# Tuning a nanobody against a PadR regulator

The surface this nanobody covered had two parts: a group of helices presenting aromatic and aliphatic side chains, and neighbouring strands carrying a tryptophan, a histidine and several positive charges. It belonged to a bacterial protein containing a PadR transcription regulator N-terminal domain.

Target sequence: MIPSGENWKTQIRKGYIELCVLLLIRAHTRIYGFDLIEKLSVSELAVKEGTLYPLLSRMTTDGLLSANWEMEAVKGHPRKFYSLTRAGNRALDEMVGEFERMVRTFERLAQAEKGTK

Starting nanobody: QVQLVESGGGLVQAGGSLRLSCAASGFTSSIVESHWYRQAPGKEREWVAAIDGYGGDTHYADSVKGRFTISRDNAKNTVYLQMNSLKPEDTAVYYCNVDAITGRVRLEDYWGQGTQVTVSA

Modelled complex:
């Protein structure tokens, strides 16, 4: 049973945010976490750092991301960059395929409900 | 107000240990990385160690690797530097530095005032 509208939105957002984060990381090859926050904001998918950084940590522990400390010449200390592992790339491909299937199913059902004029 | 306060410095003999603390207060935003730096007399400040704000992943300068350990207690908003097998060349003022996100689109860094560590031969 689908819970209240607020709980439903929370559940669907969790998976969607993970998909979008992986897409952005792959698109940029490797990225610093703050830059990812900026990219998500520009894409109108605002994600708070208190949500994003734990997600990045979990995906790294799960082997989907690689995290590497790289010295940043301007700041004089290293920063932690994220990139997709081979397993992360495969997982992302599977997630994209599933998401596209869900979109097609939704469109078909929504069109049938309207009864085609 | 935002404050970083270091403590735990002092005088210690070569081979000894010290534990530095950096207590953070007044932050309304998330600390995403914390660092320790040091500056010896007549030298430029150098980076020593880093810890991320969420996963506890750490990184060290080659000169301290294996001897120093950075850690964090999120409940106390405090970062630590355990310094073992100290050498006279570790003598410096040690500074805490944090990178924090403010206003969702700005990354700003903050510095403590420093704590003196003196290692005698």
């Amino acid at each position: 049973m689908i819970p209240s509208g607020e709980n439903w939105k929370t559940q669907i957002r969790k998976g969607y945010i993970e998909l979008c984060v992986l897409l952005l990381i792959r698109a940029h090859t490797r990225i610093y976490g703050f830059d990812l926050i900026e990219k998500l904001s520009v894409s109108e998918l605002a994600v708070k750092e208190g949500t994003l950084y734990p997600l990045l940590s979990r995906m790294t522990t799960d082997g989907l991301l690689s995290a590497n400390w790289e010295m940043e010449a301007v700041k004089g200390h290293p920063r932690k960059f994220y990139s997709l592992t081979r397993a992360g790339n495969r997982a992302l491909d599977e997630m994209v395929g599933e998401f596209e299937r869900m979109v097609r199913t939704f469109e078909r059902l929504a069109q049938a409900e309207k009864g085609t004029k | 107000q935002v404050q970083l306060v270091e403590s735990g410095g002092g005088l210690v003999q070569a081979g000894g240990s010290l534990r530095l603390s950096c207590a953070a207060s007044g932050f309304t935003s998330s600390i995403v990385e914390s660092h320790w730096y040091r500056q010896a007399p007549g030298k430029e400040r150098e980076w020593v160690a880093a810890i991320d704000g969420y996963g506890g992943d750490t990184h060290y300068a080659d000169s301290v690797k294996g001897r120093f350990t950075i850690s964090r207690d999120n409940a106390k908003n405090t970062v630590y530097l355990q310094m073992n097998s100290l050498k006279p060349e570790d003598t410096a003022v040690y500074y805490c530095n944090v990178d924090a996100i403010t206003g969702r689109v700005r990354l700003e860094d903050y510095w403590g005032q420093g704590t003196q560590v003196t290692v005698s031969a």

No experiments stand behind these structures or binding outcomes; all are predictions. Residues are numbered sequentially along each chain, not by an antibody scheme. Each trial modified the reference, meaning the best design so far, and was compared with it.

Trial 1. The binder received G55S and V105P, and the predicted outcome was an improvement. In CDR2, glycine had only grazed target S57, whereas serine hydrogen-bonded to target K80. In CDR3, valine had brushed target F34 and E38, while proline settled against target I37 and may have stiffened the loop. Either substitution could have helped, and both entered the reference.

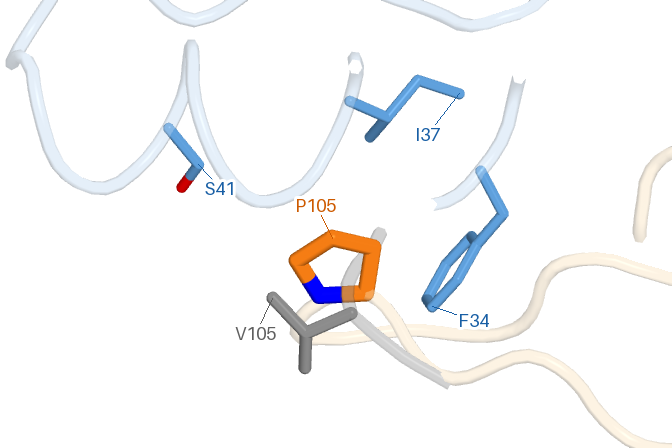
V105P near target F34, I37 and S41, with the old side chain gray, the new one orange and target residues blue. Throughout, dashed lines are the polar contacts of just the one model drawn; a bond that most other predictions lack is treated as absent in the text.

Trial 2. Modelled binding after E33H and L107F deteriorated. Binder positions 33 and 107 kept their respective contacts with target W69 and F34, but both lost target Y32. Binder P105 also came away from target I37, so the new rings may have fitted this surface less snugly. The reference stood.

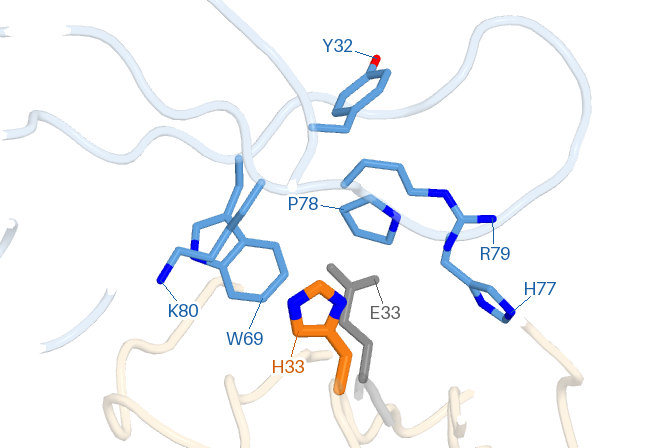
E33H among target Y32, W69, H77 and K80.

Trial 3. With T102N and P105G, binding was expected to be comparable. Neither residue at binder position 102 touched the target steadily. Glycine gave up the proline's contact with target I37 and only skimmed target F34, suggesting that this packing was dispensable here. Neither substitution was kept.

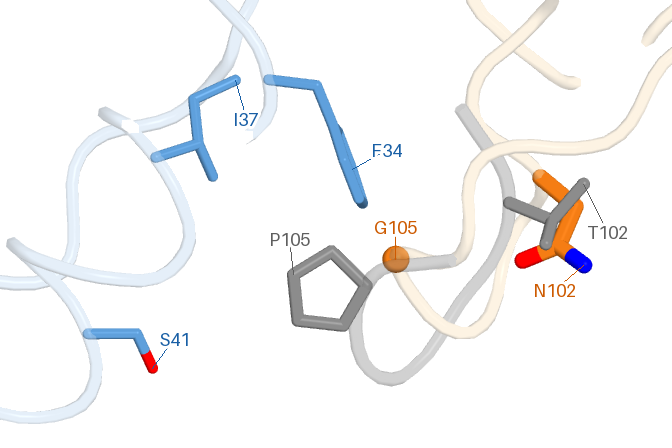
P105G and T102N with target F34, I37 and S41.

Trial 4. Predicted affinity for the variant with V32I and R104G went up. In CDR1, isoleucine lay against target Y53 just as valine had, while CDR3 position 104 had no lasting contact before or after. The extra methyl group might have filled space better, but the contacts did not explain the gain. Both substitutions were carried forward.

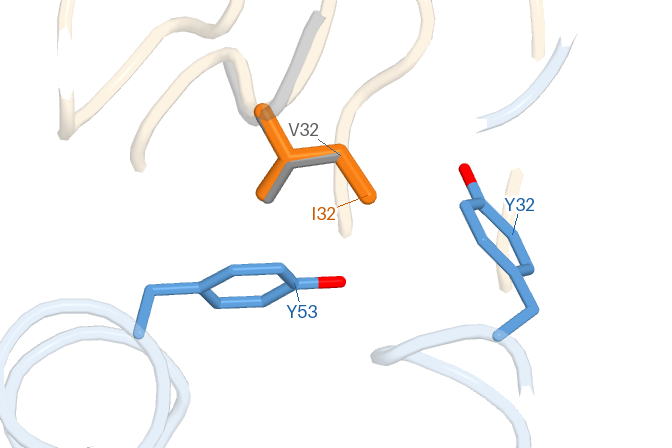
Binder V32I beside target Y32 and Y53.

Trial 5. Together, D99E and T102S pushed predicted binding downward. The longer glutamate in CDR3 retained the salt bridge to target R79, added another to target K75 and hydrogen-bonded to target H77. Binder I32 also reached target E49, while position 102 stayed unengaged. These added contacts left the decline unexplained, though ordering a more flexible side chain can carry a cost. The reference was unchanged.

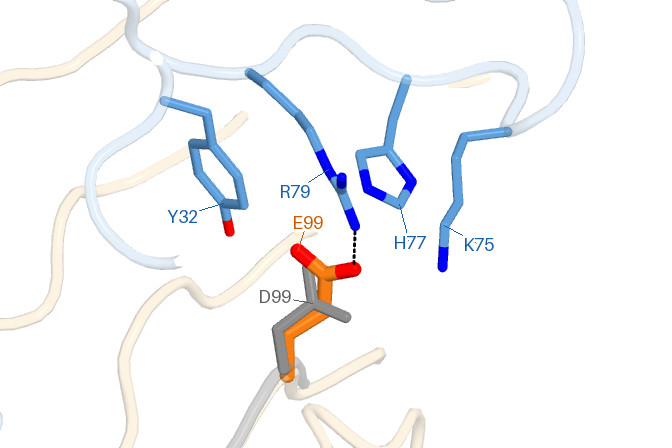
D99E with target Y32, K75, H77 and R79.

Trial 6. The substitutions were D57R, D99S, R106K and L107Y, and the computed result was a large decline. The nanobody adopted a different pose, without the salt bridges from its D57 and D99 to target K80 and R79. Its R57 paired with target D35 and E38, its K106 made a backbone hydrogen bond with target W69, and its Y107 lay on target A67 and K80, away from the leucine's aromatic partners. Removing two acids that faced a basic surface plausibly undermined the original arrangement. None was kept.

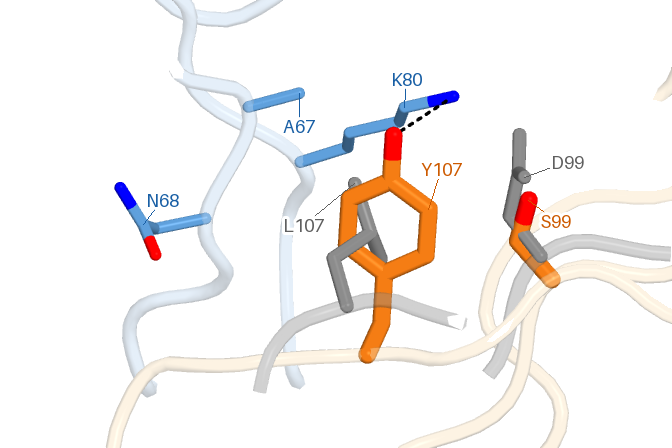
L107Y and D99S near target A67, N68 and K80, with the old binder laid onto the new pose.

Trial 7. After A50W and Y54I, predicted binding deteriorated sharply. In CDR2, alanine had nestled against target W69, and tyrosine had covered target G50, Y53 and P54. The variant could not be placed reliably, so its contacts were unknown. Crowding by tryptophan, loss of the tyrosine ring or both could have been responsible. The reference stayed.

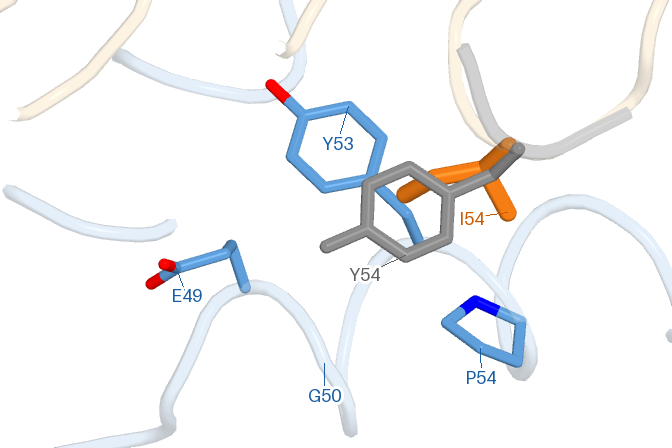
Y54I near target E49, G50, Y53 and P54, with the variant laid onto the earlier design's pose.

Trial 8. With Y54G and D99N, binding was expected to be far poorer. Glycine removed the binder's ring from the target helix, and asparagine removed the charge that had paired with target R79. Again no dependable pose emerged, and the two effects could not be separated. Both substitutions were dropped.

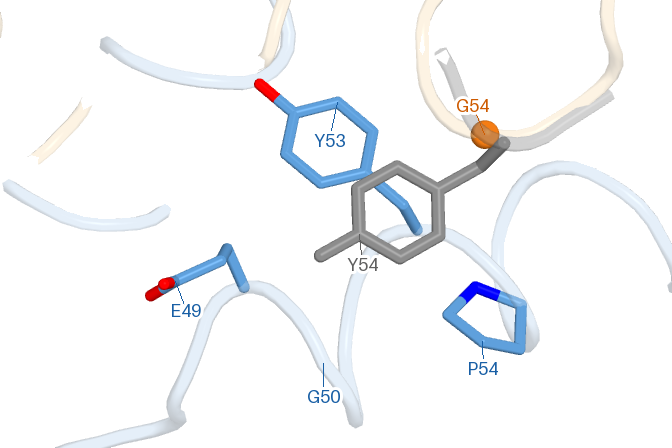
Y54G with target E49, G50, Y53 and P54.

Trial 9. Predicted affinity for the I101K and P105V variant fell steeply. Binder I101 had rested on target F34 and E49; lysine kept the former and formed a salt bridge with target E38. However, binder position 105 lost target I37, binder L107 left target Y32 and F34, and binder Y54 lost target G50. The charge pair and some new CDR1 contacts apparently could not replace that packing, and the reference held.

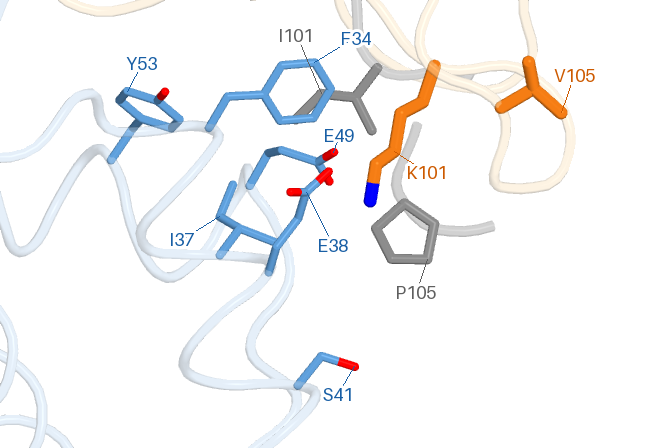
I101K and P105V with target F34, I37, E38 and E49.

Trial 10. In combination, H35N, G53M, S55D and G103R moved computed binding upward. Aspartate at binder position 55 turned a hydrogen bond with target K80 into a salt bridge, joining binder D52 and D57 around that lysine. D57 shifted its packing from target K80 to W69. In CDR1, asparagine still touched target H77 but lacked the histidine's hydrogen bond, and binder positions 53 and 103 remained without stable contacts. The added acid was a plausible contributor, though it was not tested alone. All four joined the reference.

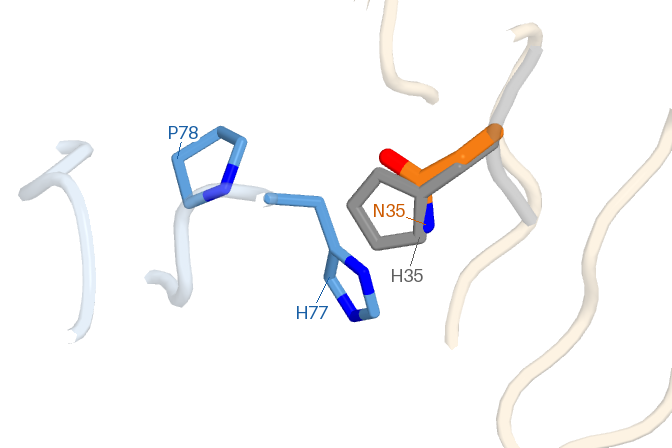
H35N beside target H77 and P78.

Trial 11. The binder took on I32V, D52E, D99E and T102S, and the predicted outcome was a decline. Binder E52 still lay against target W69 but lost the aspartate's packing and salt bridge with target K80, hinting that length mattered as well as charge. Binder D99 had hydrogen-bonded to target H77 in this reference, and glutamate added salt bridges to target K75 and R79. Valine kept the contact with target Y53, and serine found no steady partner. The variant was discarded.

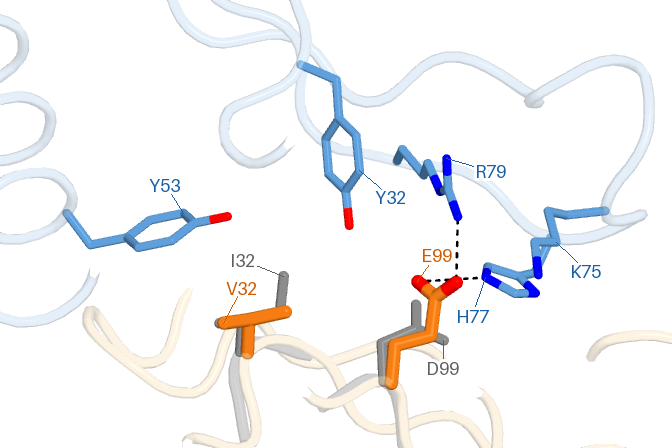
D99E and I32V with target Y32, Y53, K75, H77 and R79.

Trial 12. Modelled binding after D52N and I101F worsened greatly. Asparagine, similar in size to aspartate but neutral, stayed on target W69 and lost target K80. Phenylalanine covered target F34 and I37, while binder P105 lost both, as though displaced by the larger ring. Either disruption could have outweighed gains such as the salt bridge from binder D99 to target R79. The reference remained.

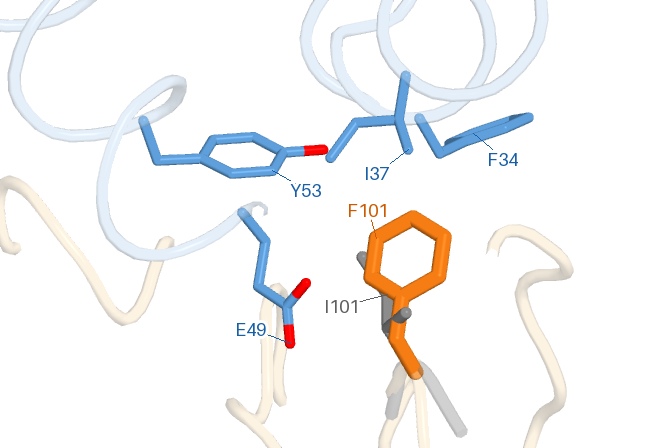
I101F with target F34, I37, E49 and Y53.

Trial 13. With D55P and T58A, the prediction was for poorer binding. Proline exchanged the salt bridge to target K80 for packing against target S57, and binder D57 lost its hold on target W69. Binder position 58 only grazed that tryptophan either way. Lost charge or a reshaped CDR2 could have accounted for the result, and neither substitution was retained.

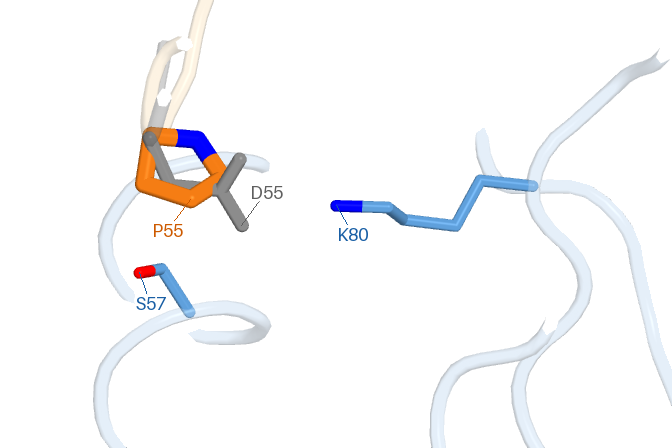
D55P beside target S57 and K80.

Trial 14. Computed affinity for the Y54R and T58V variant went down. Arginine still leaned on target Y53 but gave up target G50 and P54, while binder position 58 remained marginal. A glycine leaves a shallow spot on a helix, which the broad tyrosine ring probably covered better than a flexible, charged chain. The reference was kept.

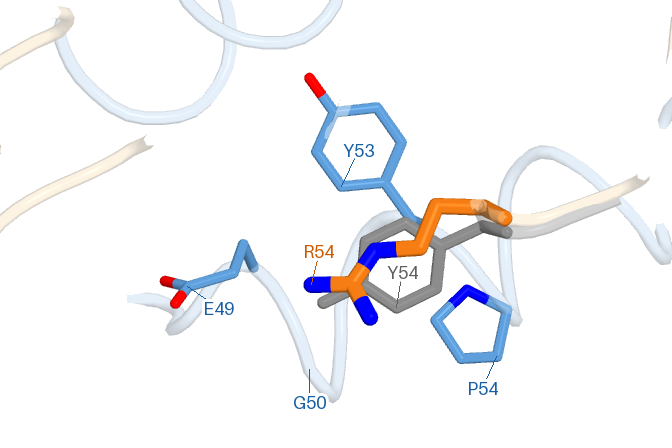
Y54R with target E49, G50, Y53 and P54.

Trial 15. Y54K and L107I drove predicted binding far downward. Lysine, like arginine, retained only target Y53 of the tyrosine's partners. Isoleucine preserved the leucine's contacts with target Y32 and F34, but binder P105 lost target I37 and framework Y37 lost target G76. The fit seemed to have loosened more widely, though neither substitution could be blamed alone. Both were set aside.

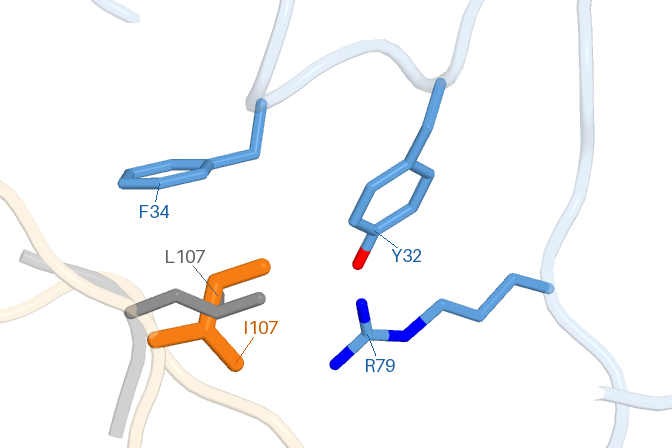
L107I with target Y32, F34 and R79.

Trial 16. The changes were N35R, Y54S, D99N and L107F, and the modelled outcome was a steep decline. Arginine traded the asparagine's contact with target H77 for target P78 and brought positive charge close to target R79, a likely repulsion. Serine scarcely reached the helix that tyrosine had covered, and binder position 99 lost its hydrogen bond to target H77. Phenylalanine kept both of the leucine's aromatic partners. The reference stood.

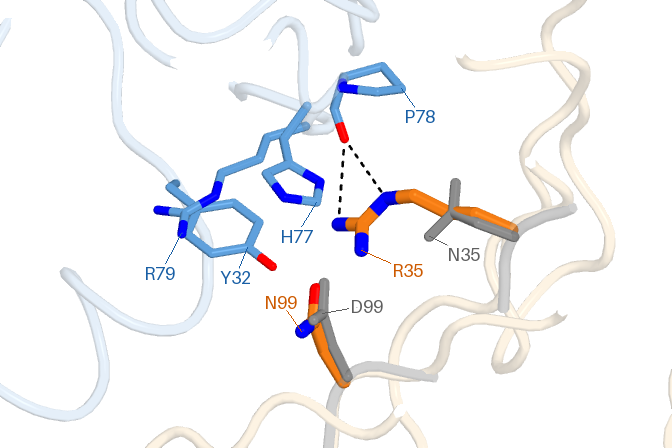
N35R and D99N with target Y32, H77, P78 and R79.

Trial 17. Predicted binding after D52S and D55N deteriorated severely. Both CDR2 positions lost their salt bridges to target K80, although serine still touched target W69. Elsewhere, binder E33 left that tryptophan, and binder Y37 lost contacts with target G76 and the H77 backbone. This suggested that the acidic cluster helped seat the nanobody along the strands. Neither substitution was adopted.

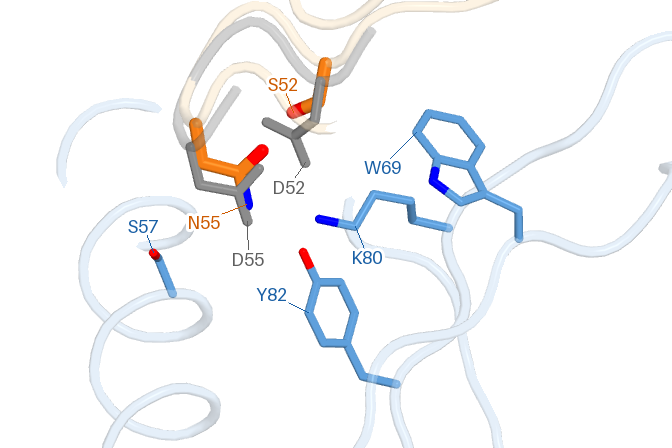
D52S and D55N with target S57, W69, K80 and Y82.

The best design overall came from trial 10 and was predicted to bind far better than the start, with a confidently modelled interface. It carried V32I, H35N, G53M, G55D, G103R, R104G and V105P.

Final nanobody: QVQLVESGGGLVQAGGSLRLSCAASGFTSSIIESNWYRQAPGKEREWVAAIDMYDGDTHYADSVKGRFTISRDNAKNTVYLQMNSLKPEDTAVYYCNVDAITRGPRLEDYWGQGTQVTVSA

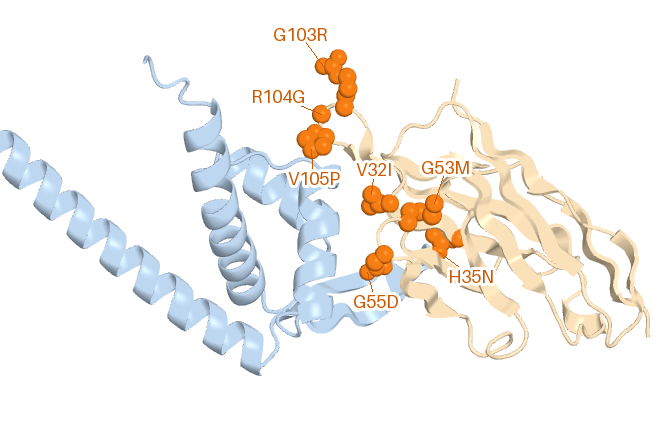
The final complex, with the target pale blue, the binder pale orange and side chains that differ from the start as orange spheres.

Against this target, the predictions favored short acids at binder positions 52, 55 and 57 around target K80, with aspartate also at 99, near target H77 and R79. They favored tyrosine at binder position 54 across target G50, Y53 and P54, with I32 of the binder alongside. Medium-sized nonpolar residues in CDR3, I101 and L107, suited the patch around target F34, supported by a more replaceable P105. Binder A50 fitted against target W69, while binder Y37, W47 and H59 lined the strands but were never varied.

Because substitutions always came in groups, the warnings are inferences. The predictions argued against neutralizing or lengthening the acids, replacing binder Y54, placing positive charge near target R79, and putting bulky rings at binder positions 50, 101 or 107. Extra salt bridges did not guarantee better predicted binding.